Interviewer: The target is a VRR-NUC domain-containing protein: MATKEGRVQKYAKERFEALGGLVRKLSYEGRSGAPDLLVILPRGVIWFVEVKKDENTKPDPHQLREHERFRKRGANVFVVGSFKQVDKLIEHYYI

The starting binder is a nanobody: QVQLVESGGGLVQSGDSLRLSCTASGRTTEYWFVGWYRQAPGKRRELVADIHPDGKTKYADSVKGRFTISRDNTKDTVYLQMNSLKPEDTAVYYCNAVDPDTWDEYWGKGTQVTVSS

Predicted structure:
């Protein structure tokens, strides 16, 4: 049975692949807080994408700290909790 | 809650330069999408320029080579340097910021730029 988060993740994967993206699940060995998805897009664009079950589910404090560490080093980190937010990510980045 | 305040608009002549500023308060917009839109009378609002969390910038074709967007995160301020202004650039210029964690969108009240012949 597909979860709400699993549905958002599947939709995100399909949309990112339509952009020519390579999508991989990401986890740390022996550490928590990894974003859910690594996305490698054409021309070497890299996104780290945290997937949530809905728009009201926010990253917890340790995830937020990890997102900041990534962003300080120039990495893209985005949170999506719905099909709409996946679409907003693509729109704002590529329009 | 984020508030965006634009400044630097005014009345200038064709060929002049202006620099617009958009200052954020309430929360930092350092890693947000921040950009400038404009709306002339009778026209739809259009993107002029934006700067992304990773520092990538985009420009409307009509302003490429004349306008430059930049960010000073120590002041939570995004600038639009507008050179070689034309009467066609006349519009209300709006700052826009989008949070990449929530996709909440914030707009300033706008600043008028008027370019006379």
């Amino acid at each position: 049975m597909a979860t709400k988060e699993g549905r958002v993740q599947k939709y995100a994967k399909e949309r990112f692949e339509a952009l020519g993206g390579l999508v991989r699940k990401l986890s740390y060995e022996g550490r928590s807080g990894a974003p859910d998805l690594l996305v490698i897009l054409p021309r070497g664009v890299i996104w780290f994408v945290e997937v949530k079950k809905d728009e009201n589910t926010k990253p917890d404090p340790h995830q937020l700290r990890e997102h900041e560490r990534f962003r300080k080093r120039g990495a893209n980190v985005f949170v999506v909790g719905s099909f709409k937010q996946v679409d907003k990510l693509i729109e704002h980045y590529y329009i | 809650q984020v508030q965006l305040v634009e400044s630097g608009g005014g009345l200038v002549q064709s060929g002049d330069s202006l620099r617009l500023s958009c200052t954020a308060s309430g929360r930092t917009t350092e890693y947000w999408f921040v950009g400038w839109y404009r709306q002339a009378p009778g026209k739809r609002r259009e993107l002029v320029a934006d700067i992304h969390p990773d520092g990538k910038t985009k420009y409307a074709d009509s302003v490429k080579g004349r306008f430059t967007i930049s960010r000073d995160n120590t002041k939570d301020t995004v600038y639009l340097q507008m050179n070689s202004l034309k009467p066609e650039d006349t519009a209300v210029y709006y700052c826009n910021a989008v949070d990449p964690d929530t996709w909440d969108e914030y707009w300033g009240k706008g600043t008028q730029v008027t370019v006379s012949s």

Where do they meet?

Designer: The site centres on the target's strand residues Phe78 and Val79 and a helix bearing Gln85, Lys88, Leu89, His92 and Tyr93, with Arg71, Lys72, Asn76 and Ile95 around them. Numbering is sequential along each chain, not an antibody scheme. All structures and outcomes here are computed predictions, not measurements.

Interviewer: The starting design is our reference. Take proline 53 to serine, valine 98 to threonine and aspartate 101 to arginine. Pro53 grazes target Asn76 and Phe78, Val98 meets His92, and Asp101 touches Val79 and salt-bridges Arg71. Would this mutant outcompete the reference?

Designer: No, plausibly it would lose badly. No reliable pose emerges. Arginine may repel target Arg71, though the other mutations could contribute.

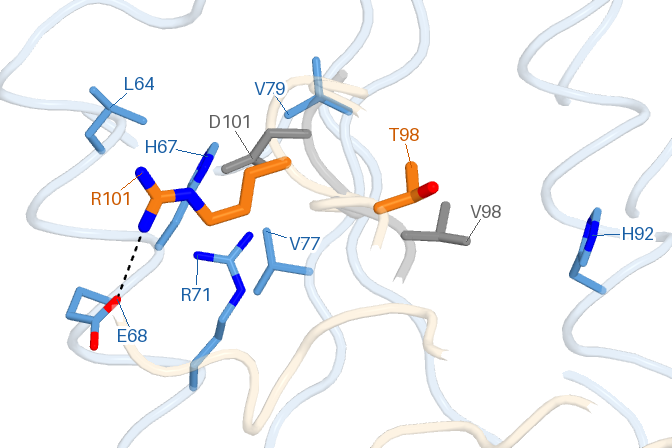
Aspartate 101 to arginine and valine 98 to threonine near target Arg71 and His92, with old side chains gray, new ones orange and target residues blue. Each close-up shows one of several predicted models, with close polar atoms joined by dashes; the discussion ignores those that don't recur across predictions.

Interviewer: How should tyrosine 31 to glutamine, aspartate 54 to alanine and lysine 58 to phenylalanine rank together? Tyr31 rests against target Arg71 and Lys72, Asp54 hydrogen-bonds to Asn76 and Tyr93, and binder Lys58 to the His92 backbone.

Designer: Far below the reference, as modelled. The pose shifts, Gln31 keeps target Arg71, and Ala54 and Phe58 make only glancing contact. Losing those hydrogen bonds probably hurts.

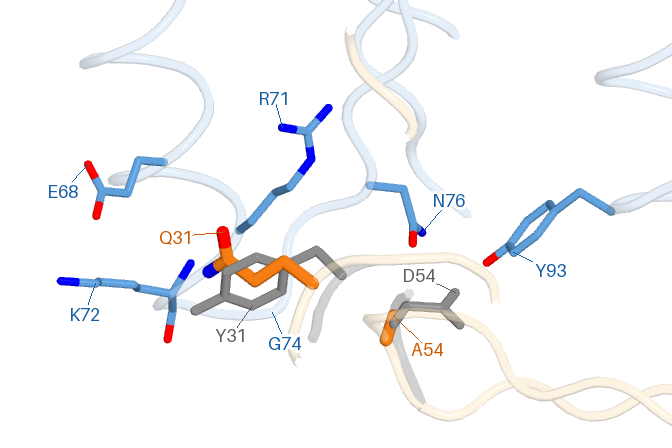
Tyrosine 31 to glutamine and aspartate 54 to alanine near target Arg71 and Asn76.

Interviewer: Binder Thr28 has no stable target contact. Which way does affinity move with threonine 28 to serine?

Designer: Predicted affinity stays about where it is. Serine also makes no lasting contact, which probably explains it. We keep threonine.

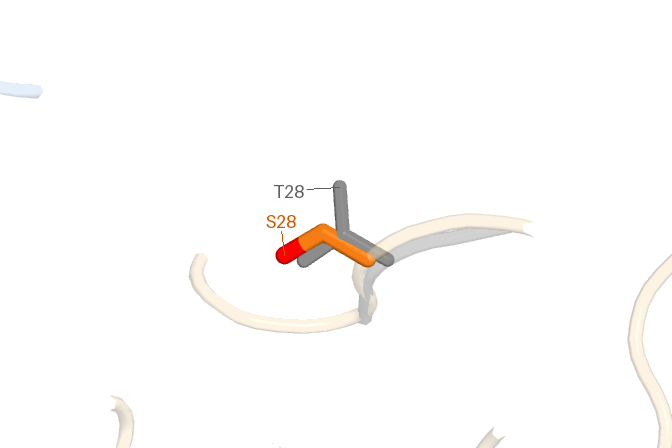
Threonine 28 to serine, with no target residue close enough to draw.

Interviewer: Would histidine 52 to phenylalanine, threonine 102 to isoleucine and tryptophan 103 to leucine disrupt binding? His52 touches target Tyr93, and Thr102's backbone bonds to Gln85. Trp103 lies against target Phe78, Gln85, Lys88, Leu89 and His92 and bonds to Val79's backbone.

Designer: Yes, predicted binding is severely disrupted, with no dependable pose. Leucine lacks tryptophan's broad ring and hydrogen-bond donor, a likely but unisolated cause.

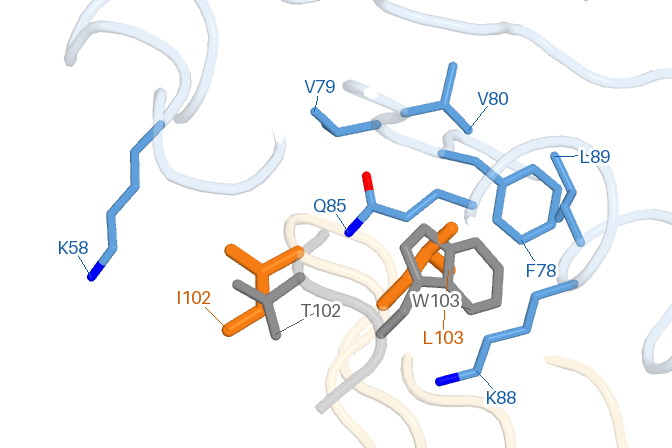
Tryptophan 103 to leucine and threonine 102 to isoleucine near target Phe78 and Gln85.

Interviewer: Binder Phe33 nestles against target Phe78, His92 and Tyr93. Does phenylalanine 33 to tyrosine compromise recognition?

Designer: Yes, severely, in the prediction. Tyr33 loses target His92, and binder Asp54 and Lys56 lose their hydrogen bonds to Tyr93. This aromatic cluster apparently accommodates an extra hydroxyl poorly.

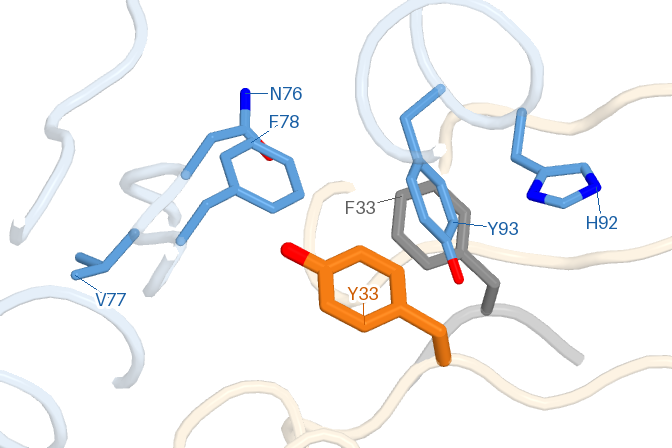
Phenylalanine 33 to tyrosine beside target Phe78, His92 and Tyr93.

Interviewer: What do you expect from aspartate 54 to isoleucine, replacing the hydrogen-bond partner of target Asn76 and Tyr93?

Designer: Binding is likely impaired relative to the reference. Isoleucine touches both residues, but nonpolar contact seems a poor substitute for those bonds.

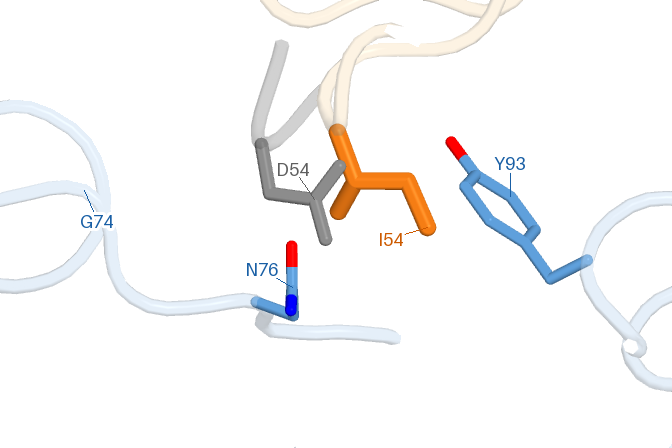
Aspartate 54 to isoleucine beside target Asn76 and Tyr93.

Interviewer: Would aspartate 54 to glutamine, at that same spot, outcompete the reference?

Designer: No, plausibly it would lose. Gln54 touches target Gly74 and Asn76 and bonds to Ala75's backbone instead. Polarity alone seems insufficient, so aspartate's length or charge may matter.

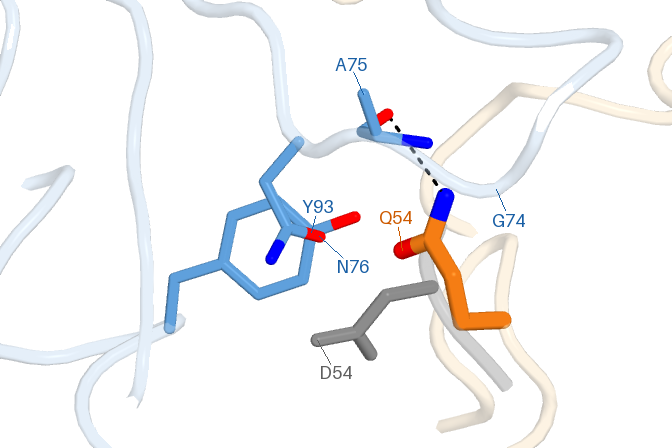
Aspartate 54 to glutamine beside target Gly74, Ala75 and Asn76.

Interviewer: Binder His52 leans on target Tyr93. How should histidine 52 to leucine rank?

Designer: Above the reference in predicted binding, so it becomes the new reference. Leu52 meets both target His92 and Tyr93, and binder Asp50 gains a hydrogen bond to His92, though some contacts elsewhere go. A nonpolar side chain may fit these rings better.

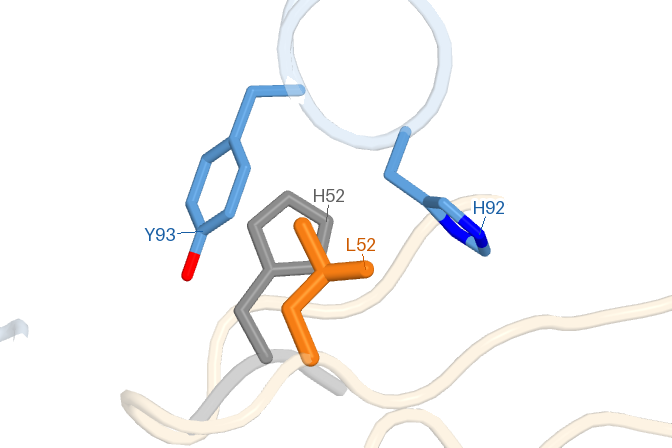
Histidine 52 to leucine beside target His92 and Tyr93.

Interviewer: Where does affinity move with leucine 52 to isoleucine, proline 53 to histidine and tryptophan 103 to asparagine? Leu52 has those ring contacts, Pro53 now touches target Phe78 and Tyr93, and Trp103 spans Val79 and the helix.

Designer: Downward, by prediction, and the pose shifts. Ile52 loses target His92, while His53 turns to Arg71, Ala75 and Asn76. Asn103 keeps the Val79 bond but touches only Gln85 on the helix. Reduced helix coverage may be responsible.

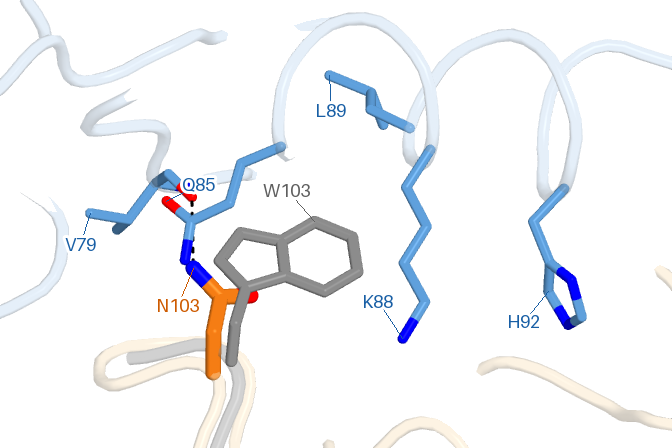
Tryptophan 103 to asparagine near target Val79, Gln85 and Leu89.

Interviewer: Would glutamate 30 to arginine with tyrosine 31 to histidine disrupt binding? Glu30 has no regular partner, while Tyr31 contacts target Arg71 and Lys72.

Designer: Yes, modelled binding weakens. Arg30 gains a salt bridge to target Glu68, but His31 loses Lys72, and contacts with target Tyr93 loosen. Those losses may outweigh the bridge.

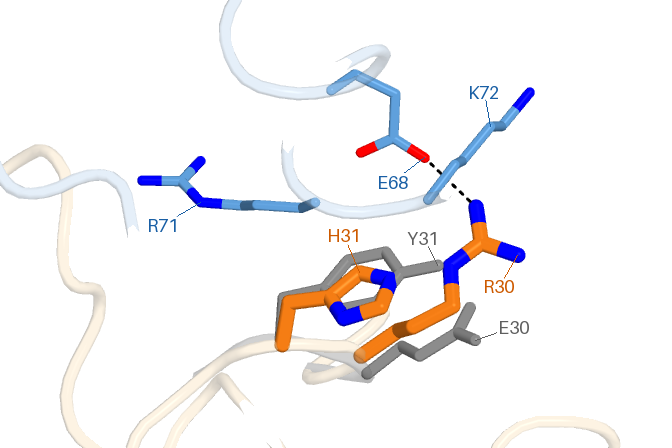
Tyrosine 31 to histidine and glutamate 30 to arginine near target Glu68, Arg71 and Lys72.

Interviewer: Does proline 100 to glutamate with tryptophan 103 to leucine compromise recognition? Both original residues bond to target Val79's backbone, and Trp103 covers the helix.

Designer: Yes, predicted recognition suffers greatly, and no trustworthy pose remains. Losing tryptophan's bulk, proline's rigidity or both could unsettle the binder's CDR3 loop.

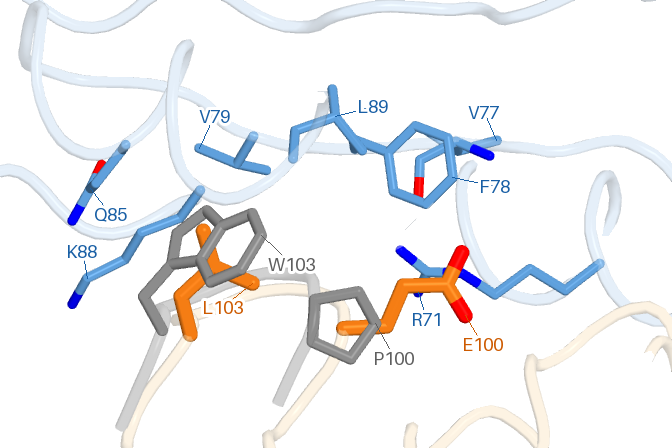
Tryptophan 103 to leucine and proline 100 to glutamate, overlaid on the reference pose near target Phe78 and Val79.

Interviewer: What is expected of aspartate 50 to serine with proline 53 to glutamate? Asp50 bonds to target His92, and Pro53 sits against Phe78 and Tyr93.

Designer: Likely much impaired. Ser50 only brushes target His92, while Glu53 salt-bridges Arg71, touches Asn76 and bonds to Val77's backbone. New polar contacts apparently cannot make up for a looser hold on the aromatic patch.

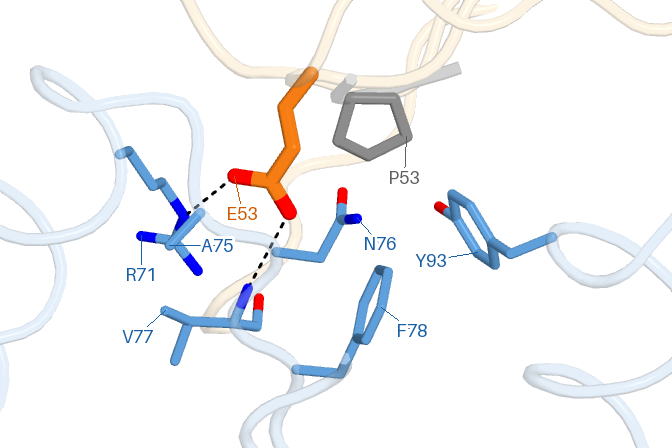
Proline 53 to glutamate near target Arg71, Val77 and Phe78.

Interviewer: Take tyrosine 31 to glutamine, proline 100 to isoleucine and aspartate 101 to glutamate. Tyr31 meets target Arg71 and Lys72, Pro100 bonds to Val79, and Asp101 now engages Leu64, His67, Arg71 and Val79. Would this outcompete the reference?

Designer: No, plausibly it would lose heavily. All the new residues touch target Arg71, Glu101 keeping the salt bridge, and Ile100 also meets Phe78. Their contacts with Val79 disappear, however, suggesting that charge pairing alone is insufficient.

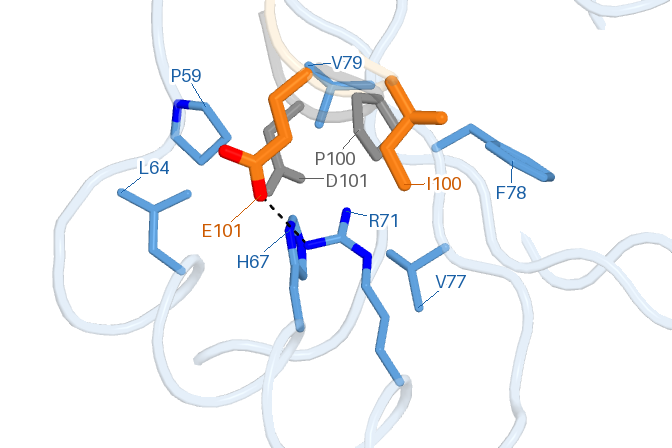
Aspartate 101 to glutamate and proline 100 to isoleucine near target Arg71 and Val79.

Interviewer: How should aspartate 101 to phenylalanine with tryptophan 103 to glutamine rank? The originals hold target Arg71 and the helix, respectively.

Designer: Far below the reference, as computed. In a shifted pose, Phe101 takes over much of tryptophan's site, and Gln103 moves to target Pro59 and Leu64. The rearrangement and missing salt bridge are plausible costs.

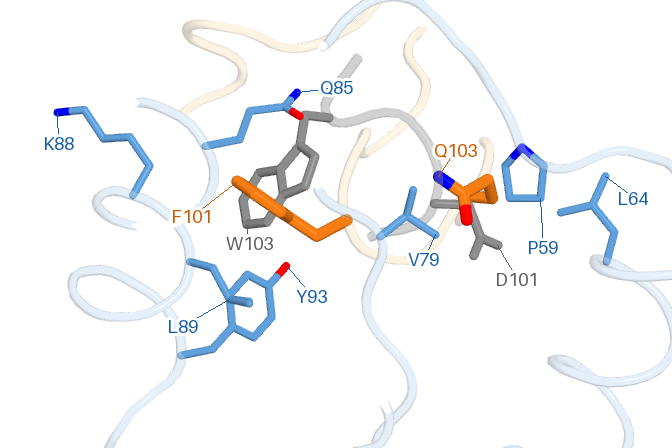
Aspartate 101 to phenylalanine and tryptophan 103 to glutamine near target Leu64, Val79 and Leu89.

Interviewer: Which way does affinity move with glutamate 30 to arginine alone, where the binder has no consistent contact?

Designer: Essentially nowhere, in the prediction, so the reference stands. Arg30 finds no steady partner here. That points to His31, or the combination, for the earlier pair's decline.

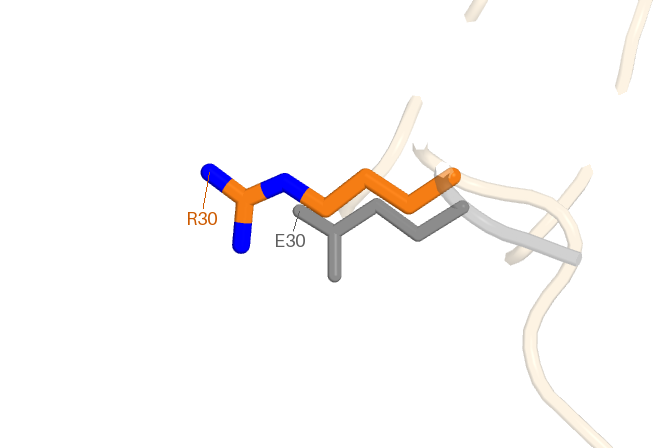
Glutamate 30 to arginine, with no target residue close enough to draw.

Interviewer: Would phenylalanine 33 to leucine with aspartate 104 to glycine disrupt binding? Phe33 meets target Phe78, His92 and Tyr93, and Asp104 salt-bridges the target's Lys58.

Designer: Yes, expected binding falls sharply. Leu33 loses target Phe78 and Gly104 loses the bridge. Either could matter.

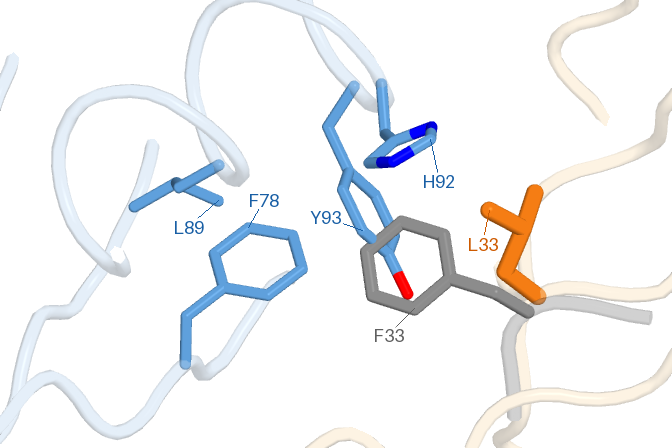
Phenylalanine 33 to leucine beside target Phe78, His92 and Tyr93.

Interviewer: Does glutamate 30 to arginine with aspartate 50 to tyrosine compromise recognition? Glu30 is unengaged, and Asp50 bonds to target His92.

Designer: No, predicted recognition improves, and both mutations join the reference. Tyr50 gives up that bond but reaches target Ile95, as do binder Leu47 and Lys58. Arg30 remains unengaged and is neutral alone, so hydrophobic contact around Ile95 is the likelier explanation.

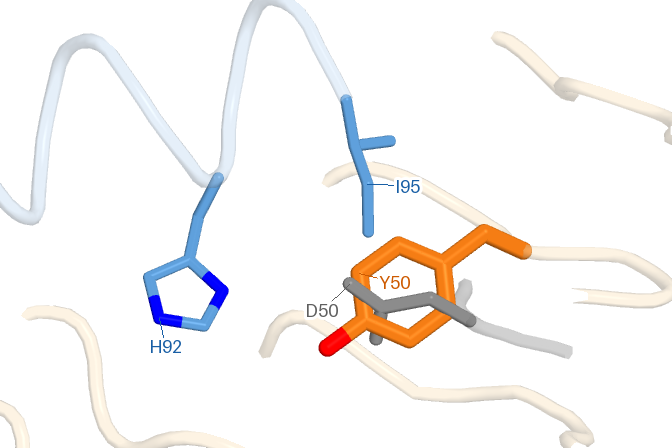
Aspartate 50 to tyrosine beside target His92 and Ile95.

Interviewer: What do you expect from threonine 29 to isoleucine, tyrosine 31 to histidine and lysine 56 to arginine? Thr29 lacks a stable partner, Tyr31 touches target Arg71 and Lys72, and Lys56 now only skims Tyr93.

Designer: Likely improved, making this the reference. Arg56 hydrogen-bonds to target Tyr93, and Tyr50 gains a bond to His92. Ile29 stays unengaged, and His31 keeps only Arg71. Arginine's reach may help, but no mutation is isolated.

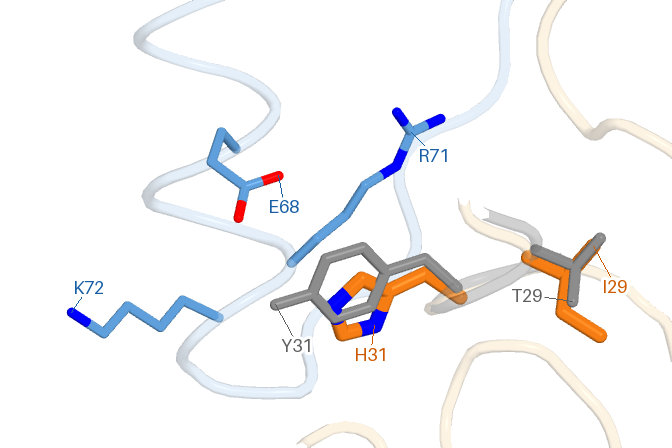
Tyrosine 31 to histidine and threonine 29 to isoleucine, with target Glu68, Arg71 and Lys72.

Interviewer: Which design is best overall?

Designer: That one, carrying Ile29, Arg30, His31, Tyr50, Leu52 and Arg56. It is predicted to bind far better than the start, with a confidently modelled interface: QVQLVESGGGLVQSGDSLRLSCTASGRTIRHWFVGWYRQAPGKRRELVAYILPDGRTKYADSVKGRFTISRDNTKDTVYLQMNSLKPEDTAVYYCNAVDPDTWDEYWGKGTQVTVSS

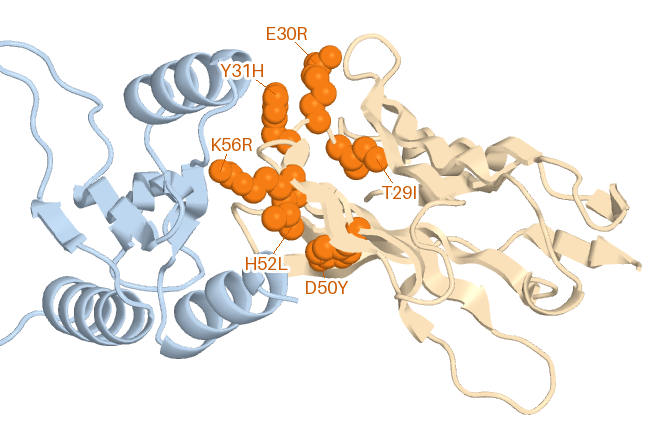
The final complex, with the target pale blue, the binder pale orange and side chains that differ from the start as orange spheres.

Interviewer: What does this target want from a binder?

Designer: The predictions favor covering the target's Phe78, His92 and Tyr93 with the binder's Phe33, Leu52, Pro53 and Trp103, and extending to target Ile95 with an aromatic Tyr50. Around that core, they favor well-placed polar groups: a short Asp54 for target Asn76 and Tyr93, Arg56 for Tyr93, and Asp101 for Arg71. Binder Pro100 and Trp103 add hydrogen bonds to the target's Val79 backbone, while positions 28 and 30 tolerate the single mutations tried.

They disfavor a hydroxyl on binder Phe33, and isoleucine or glutamine at 54. Every mutant replacing Pro53, Pro100, Asp101 or Trp103 also fares worse, although always with other mutations present, so those are best left in place.